Designing a minibinder against an HxlR-type helix-turn-helix protein

The surface that the binder covers on its target, a bacterial HTH hxlR-type domain-containing protein, is built from helices and adjoining loops. It combines a hydrophobic patch of leucine, alanine and aromatic side chains with several charged residues. The binder is a helical miniprotein of 66 residues. Every structure and every effect on binding described here comes from computation, not experiment.

Target sequence: MSDPRLAEPKFPKIACVEDVEDAISILEGRWKMLIVAHLYGEPVLRFSELRRAIPQVSQKMLIQQLRGLEDDGVVMRTIYPQVPPKVEYQLTELGRGLGPVFLALLDWAQLRRASLGEGDVAEDESPGLQN

Starting binder sequence: SREEIVLERKAFVKMLIRYLIEKAGPGNKEVQRLARELERMAKNTDDPEELGDIILELMALIKQFQ

A model of the two together, with the target as the first chain:
Amino acid sequence: MSDPRLAEPKFPKIACVEDVEDAISILEGRWKMLIVAHLYGEPVLRFSELRRAIPQVSQKMLIQQLRGLEDDGVVMRTIYPQVPPKVEYQLTELGRGLGPVFLALLDWAQLRRASLGEGDVAEDESPGLQN
Amino acid sequence: SREEIVLERKAFVKMLIRYLIEKAGPGNKEVQRLARELERMAKNTDDPEELGDIILELMALIKQFQ
């Protein structure tokens, strides 16, 4: 009879929709995307530097967003035990993998804008036949 | 708001510049010179359209190093 090892699936395991939903939820919200973008562009930042880079986020909200990204494995926090303590943030290897994801989303958004079906916001601002 | 858009696009410029340099390799001095120029342009403008054009240029450059 056949080798027992042939009982395993013959195609890659993937959850498809759930995997994509998980990825989207990790970056959901304006602040998480901005934090990732900043840490991608500037490899190590202190909390105060992130605050200055995103001045419209409250300190409480920034802490919450960084904690969430840390829990999701995207960001790591390093605490240097000095006086006062130095706290630095970096993207993890997983977090740096979001660079290509951001680029792909930007590319797709550009294709969408070029599409006449979406670019036909013209029905809102077109001369003549619209309001 | 306009101010939020400017800050967002500047963050994306910085991210894309780092990504471009990584894709092109540390020895590609032409890319490094171009990246420095684009970064300087982005720092010196608060025009969302100009920042958008810089982002589009960065995206195009990155594709050359697929």

The binder's first helix makes most of the starting interface. Its Phe12, Met15 and Tyr19 cover the hydrophobic patch, while its Glu8, Lys14 and Glu22 form salt bridges with target Arg30, Glu42 and Arg96, respectively. Its third helix lies by target Leu103 and Asp107.

Each candidate is made from the best design so far, the incumbent, and its mutations are carried forward only if it takes the incumbent's place. Residues belong to the binder unless marked as the target's.

1. Met15Phe + Glu39Lys + Met59Arg scores below the starting design. Phe15 keeps the methionine's contacts and adds target Gly99 and Leu103. On the third helix, Arg59 forms a salt bridge with target Asp107 but gives up target Leu106, and nearby Leu56 leaves target Gln110. Lys39, on the second helix, finds no steady partner. With contacts both gained and lost, no single cause stands out.

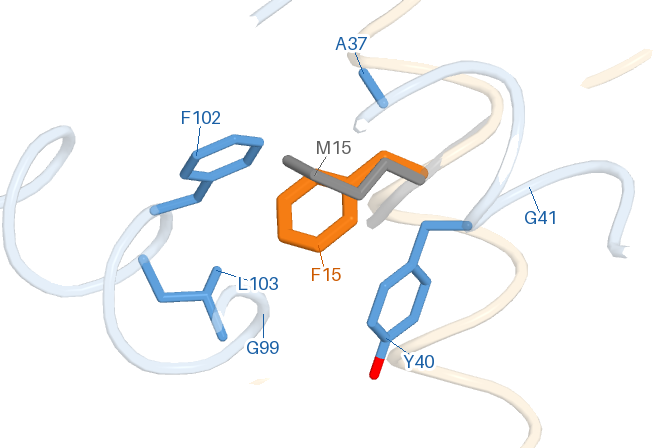
Met15Phe, with the old side chain in gray, the new one in orange, and target residues including Ala37, Tyr40 and Phe102 in blue. Dashes in these pictures mark polar contacts in a single prediction; the discussion ignores those that don't recur across predictions.

2. With Glu8Phe + Phe12Ile + Tyr19Ile, computed binding goes down. Phe8 still rests on target Leu34 but cannot form the salt bridge to target Arg30. Ile12 only grazes the patch that the phenylalanine covered, and Ile19 exchanges target Pro100 for target Gly99. Losing a charge pair and two broad rings is a plausible cost, though their shares cannot be separated.

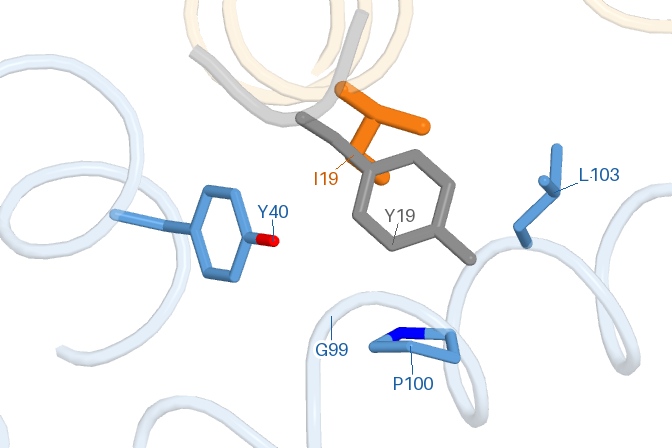
Tyr19Ile beside target Tyr40, Gly99, Pro100 and Leu103.

3. Glu3Gln + Leu7Met + Ala11Met + Glu22Trp is predicted to be severely damaging. The binder can no longer be placed reliably, so only the old contacts offer clues. Ala11 sits against target His38, where a methionine may not fit. Tryptophan also lacks the carboxylate with which Glu22 engages target Tyr40 and Arg96.

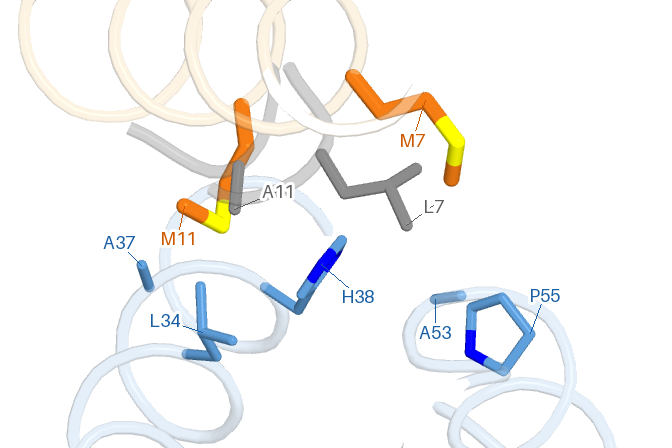
Ala11Met and Leu7Met near target Leu34, His38 and Pro55.

4. Leu7Asp + Glu8Asp + Met15Gln + Tyr19His brings a large predicted loss, with no trustworthy model of the complex. In the incumbent, Leu7 lies on target Pro55, and Met15 and Tyr19 share target Tyr40. Polar replacements are costly to pull out of water and probably suit these largely nonpolar contacts poorly.

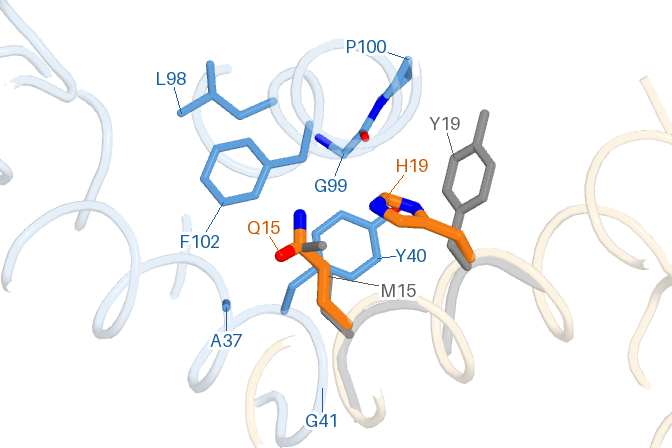
Tyr19His and Met15Gln, laid onto the incumbent's pose, with target Ala37, Tyr40, Pro100 and Phe102.

5. Met15Arg + Leu56Arg + Met59Gln is expected to reduce affinity sharply, and its binding geometry is uncertain. Met15 had been lodged among target Ala37, Tyr40 and Phe102, none of which offers a negative charge to balance an arginine. That mismatch is a likely contributor, although the two third-helix mutations may also disturb packing around target Leu106 and Gln110.

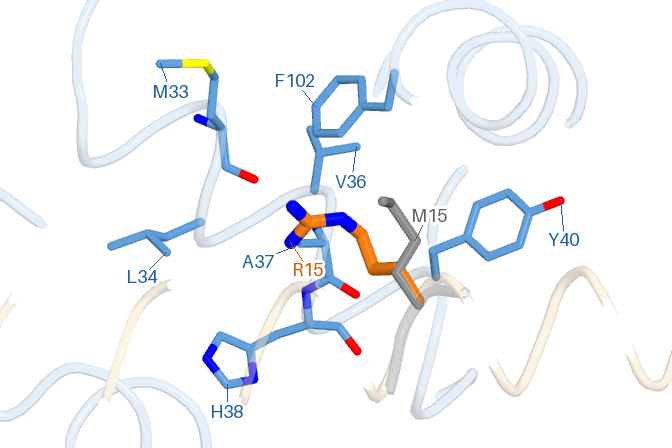
Met15Arg, superimposed on the incumbent's pose, among target Leu34, Ala37, Tyr40 and Phe102.

6. Ser1Asp + Glu8Asp + Phe12Met + Lys63Arg scores below the incumbent, still the starting design. Asp8 keeps its charge but loses the salt bridge to target Arg30, presumably because it is one carbon shorter. Met12 holds target Leu106 while letting go of target Ala37 and Phe102. Arg63 preserves the pairing with target Asp107, and the terminal Asp1 makes no lasting contact.

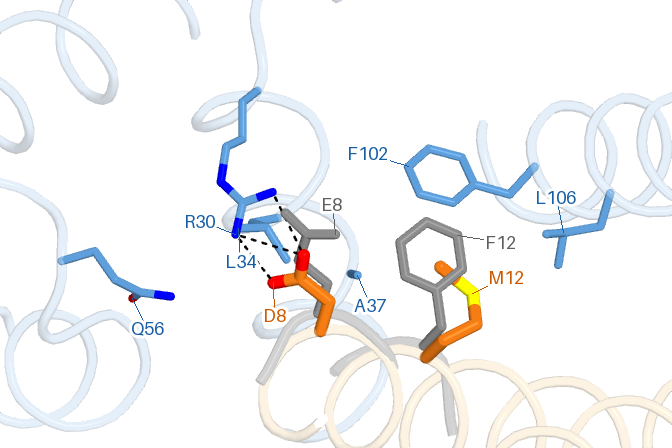
Phe12Met and Glu8Asp with target Arg30, Leu34, Phe102 and Leu106.

7. Leu7Met + Lys14Ser + Met15Phe + Glu39Lys gives a large predicted gain and becomes the incumbent. Where leucine met only target Pro55, the longer, flexible Met7 also reaches target Trp31, Leu34, Ile54 and Gln56. Phe15 extends across the patch to target Gly99, Leu103 and Leu106. Ser14 surrenders the salt bridge to target Glu42, and Lys39 takes it over. Phe15 and Lys39 also appear in candidate 1, and Met7 in candidate 3, so their value seems to depend on the mutations that accompany them.

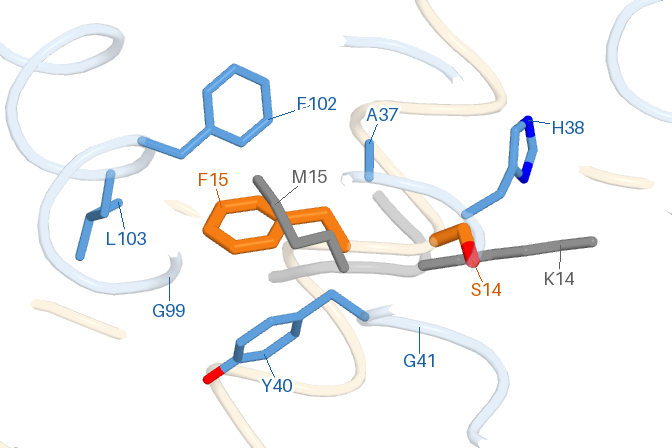
Met15Phe and Lys14Ser with target Ala37, His38, Tyr40, Phe102 and Leu103.

8. Computed binding goes down for Glu4Asp + Leu16Tyr + Tyr19Phe. In the new incumbent Glu4 pairs with target Arg30, a link that the shorter Asp4 loses here. Tyr16 settles against target Leu103 and Leu106, while Met59 slips off the latter. Phe19 retains all of the tyrosine's packing partners, so the contacts reveal no role for the missing hydroxyl.

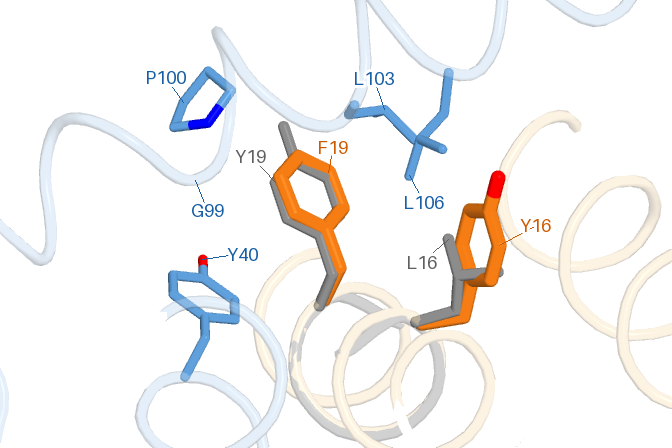
Tyr19Phe and Leu16Tyr against target Tyr40, Pro100, Leu103 and Leu106.

9. Phe12Ile + Arg18Gly + Met59Arg is predicted to be advantageous, and all three mutations pass into the new incumbent. Gly18 gives up the arginine's packing on target Tyr40 and Gly41, along with a hydrogen bond to the latter's backbone. Ile12 keeps only target Leu106. In return, Arg59 forms a salt bridge with target Asp107, and Ser14 now hydrogen bonds to the backbone of target His38. Removing bulk at position 18 may let the helix seat more closely. Ile12 and Arg59 each appeared in a losing candidate, which makes this reading attractive but does not prove it.

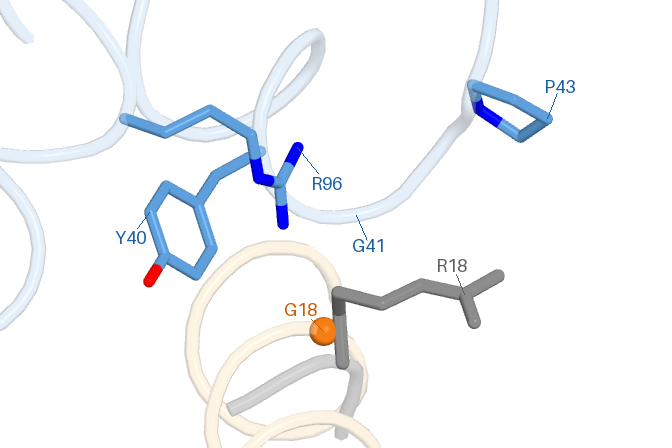
Arg18Gly next to target Tyr40, Gly41, Pro43 and Arg96.

10. Glu3Lys + Ala11Met + Ser14Thr + Phe15Arg scores far below the incumbent, and no dependable pose emerges. Two suspects return from candidates 3 and 5: a methionine where Ala11 fits against target Leu34 and His38, and an arginine where Phe15 covers the hydrophobic patch. Crowding, a buried charge or both could be responsible.

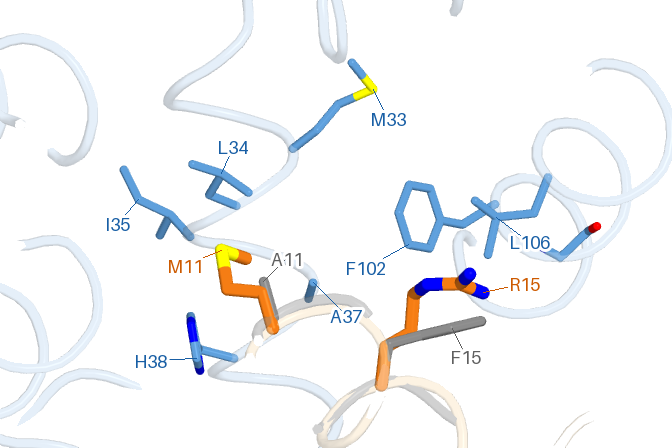
Phe15Arg and Ala11Met, laid onto the incumbent's pose, near target Leu34, His38, Phe102 and Leu106.

11. Glu4Tyr + Met7Ser + Glu22Lys is expected to reduce affinity. Tyr4 replaces the salt bridge to target Arg30 with a hydrogen bond. Ser7 hydrogen bonds to target Gln56 and the backbone of target Ala53, but abandons the methionine's broad packing. Lys22 reverses a charge and loses the bonds to target Tyr40 and Arg96. The new hydrogen bonds apparently fail to repay these losses.

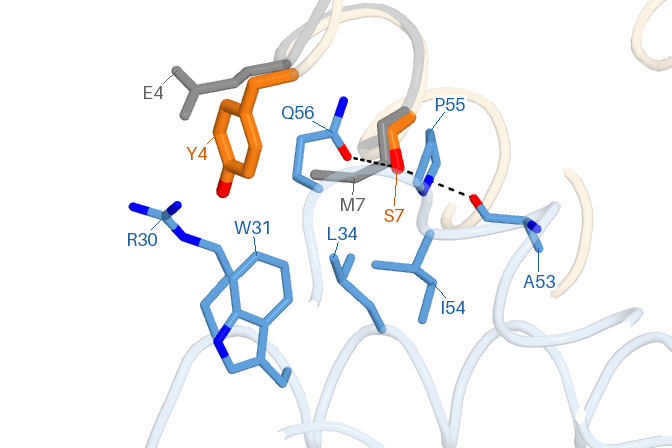
Met7Ser and Glu4Tyr with target Arg30, Trp31, Ala53 and Gln56.

12. Glu4Asp + Phe15Tyr + Gly18Val + Arg59Lys results in a predicted loss. Asp4 and Lys59 keep their positions' salt bridges, Tyr15 adds hydrogen bonds to the backbone of target Gly99 and Leu103, and Val18 rests on target Tyr40 and Gly41. However, Ser14 parts from target His38. The valine may prop the helix away, or burying the tyrosine hydroxyl may cost more than its bonds return.

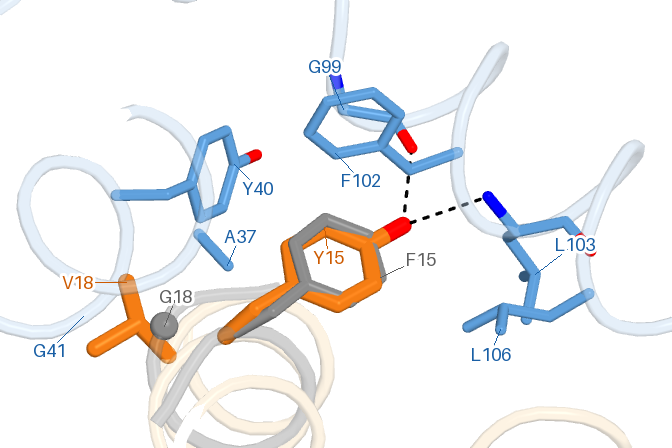
Phe15Tyr and Gly18Val among target Tyr40, Gly41, Gly99 and Leu103.

13. Glu4Ile + Tyr19Ser + Lys43Arg + Arg59Glu is predicted to be damaging. Ile4 and Glu59 forfeit the salt bridges to target Arg30 and Asp107, respectively. Ser19 is too small to cover target Tyr40, Gly99, Pro100 and Leu103 as the ring did. A new salt bridge from Arg43, on the second helix, to target Glu42 seems insufficient to compensate.

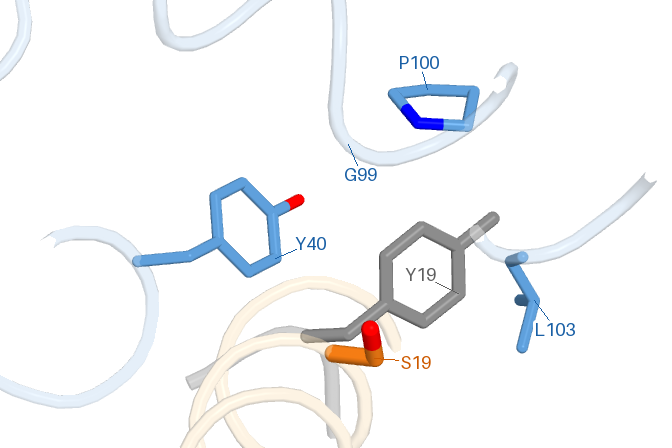
Tyr19Ser facing target Tyr40, Gly99, Pro100 and Leu103.

14. With Glu8Ile + Ser14Arg + Gly18Arg + Tyr19Met, computed binding goes down steeply. Arg14 pairs with target Glu42 in place of the serine's bond to target His38, and Arg18 regains target Tyr40 and Gly41. Meanwhile Ile8 loses target Arg30, Met19 loses target Pro100, and both Met7 and Ala11 come off target Leu34. Long side chains at positions 14 and 18 may win local contacts at the expense of the whole helix's fit.

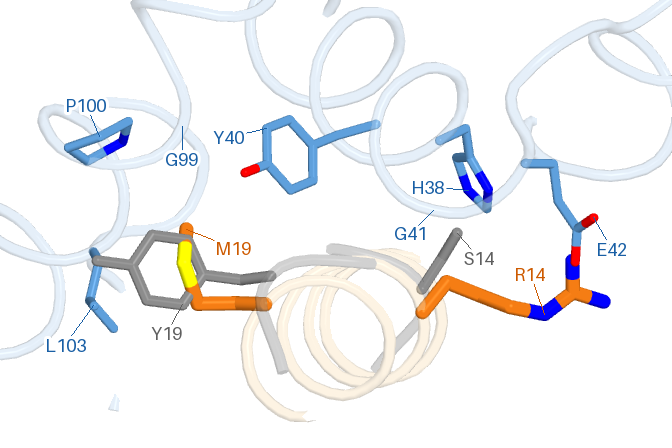
Tyr19Met and Ser14Arg with target His38, Tyr40, Glu42 and Pro100.

15. Glu8Tyr + Phe15Leu + Lys43Asn + Glu49Ile scores below the incumbent. Leu15 is hydrophobic but no longer spans the patch to target Ala37 and Leu106. Tyr8 offers target Arg30 a hydrogen bond instead of an opposite charge. Positions 43 and 49 have no stable target contact before or after, so the first two mutations are the likelier causes.

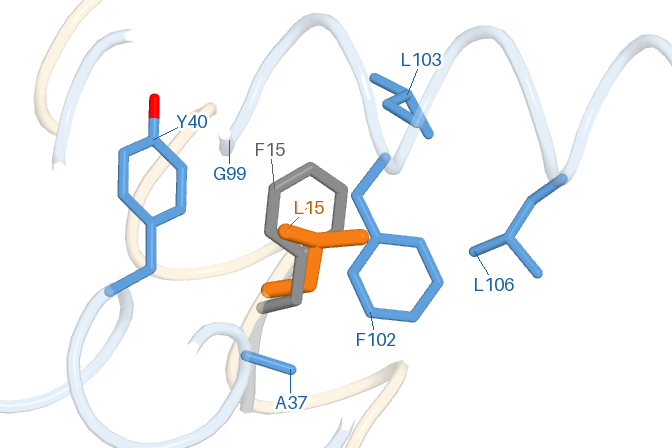
Phe15Leu among target Ala37, Tyr40, Phe102 and Leu106.

16. Met7Glu + Glu22Leu + Lys43Glu leads to a predicted loss. Glu7 keeps much of the methionine's packing but leaves target Trp31, and its new salt bridge to target Arg30 comes as Glu4 loses its own. Leu22 cannot make polar bonds to target Tyr40 or Arg96. Glu43 puts a negative charge close to target Glu42, which probably adds repulsion.

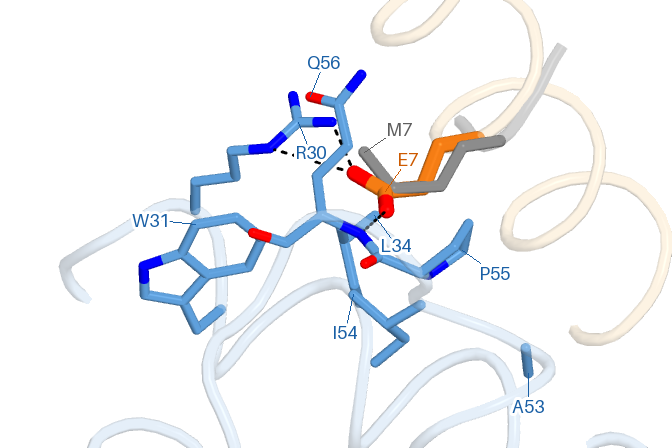
Met7Glu beside target Arg30, Trp31, Ile54 and Gln56.

17. Met7Ala + Glu8Ile + Tyr19Met is expected to reduce affinity. Ala7 merely brushes target Pro55 and Gln56, Ile8 has no charge to offer target Arg30, and Met19 again misses target Pro100. Candidate 14 shares the last two mutations and fares much worse against the same incumbent, which strengthens the suspicion on its arginines at positions 14 and 18.

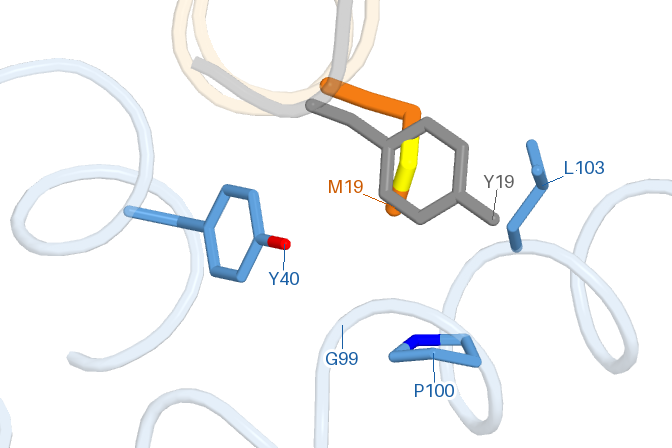
Tyr19Met against target Tyr40, Gly99, Pro100 and Leu103.

18. Glu8Arg + Lys10Ala + Ala11Glu is predicted to be highly damaging. Arg8 now carries the same charge as its former partner, target Arg30, and loses contact. Glu11 brings bulk and charge to the alanine's site, keeping target Leu34 but not target His38. Lys10 had little contact to lose. The disturbance seems to spread along the helix, since Glu4 loses its salt bridge and Met7 leaves target Trp31.

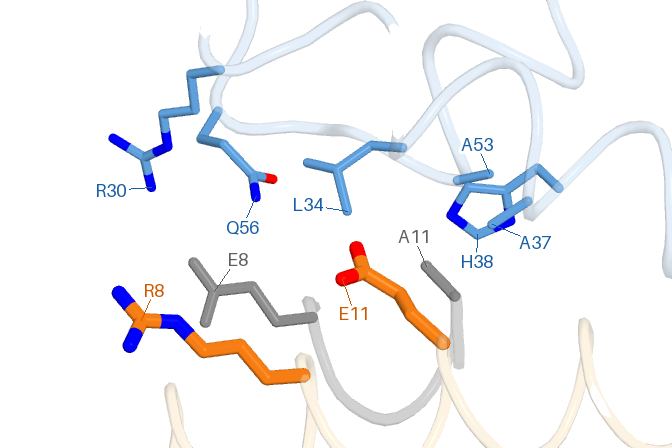
Ala11Glu and Glu8Arg near target Arg30, Leu34 and His38.

19. Met7Ile + Gly18Arg + Val31Ala scores far below the incumbent. The branched Ile7 reaches only target Pro55 and Gln56, missing target Trp31, Leu34 and Ile54. Arg18 lies on target Tyr40 and Gly41 while Ser14 loses target His38, as it did alongside Val18. Position 31, on the second helix, makes no steady target contact, so any effect there is probably on the binder's own fold.

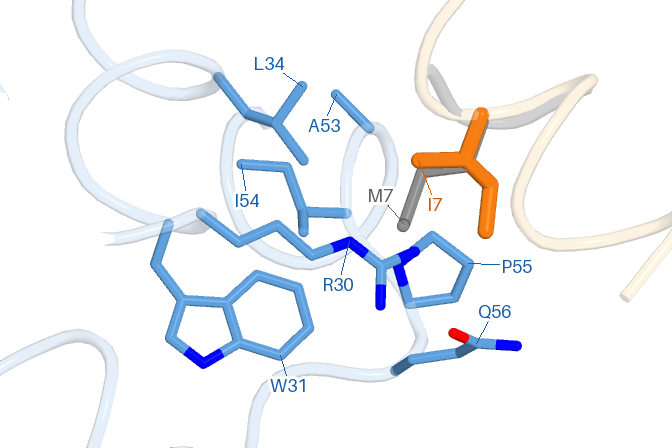
Met7Ile with target Trp31, Leu34, Ile54, Pro55 and Gln56.

The best design overall is candidate 9, whose computed binding is far above that of the start and whose interface is modelled with confidence. It carries Leu7Met + Lys14Ser + Met15Phe + Glu39Lys from candidate 7, together with its own Phe12Ile + Arg18Gly + Met59Arg.

Final binder sequence: SREEIVMERKAIVSFLIGYLIEKAGPGNKEVQRLARELKRMAKNTDDPEELGDIILELRALIKQFQ

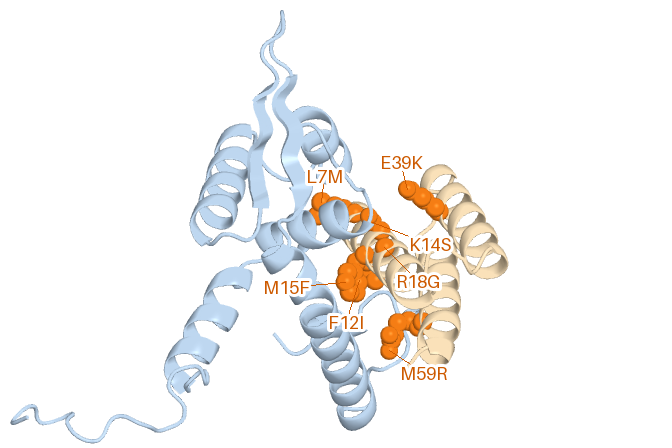
The whole final complex, with the target in pale blue, the binder in pale orange and the side chains that differ from the start as orange spheres.

The mutations come in groups, so what this target wants at any one position remains an inference. The predictions favor three hydrophobic anchors on the binder's first helix. A long, unbranched methionine at position 7 reaches target Trp31, Leu34 and the loop around target Pro55. A phenylalanine at 15 spans the patch from target Ala37 to target Leu106, and a tyrosine at 19 covers target Tyr40 and Pro100. Position 12 supports them with a nonpolar contact to target Leu106. Between the anchors, small residues are favored: Ala11, Ser14 and Gly18, facing target Leu34, His38 and Gly41.

Around this core, the predictions favor complementary charges: glutamates at 4 and 8 for target Arg30, a glutamate at 22 for target Arg96 and Tyr40, a lysine at 39 for target Glu42, and an arginine at 59 for target Asp107. They argue against removing or reversing those charges, shrinking the anchors, putting a charge at 15, or adding bulk at 11, 14 or 18, even when the larger side chain makes new contacts of its own.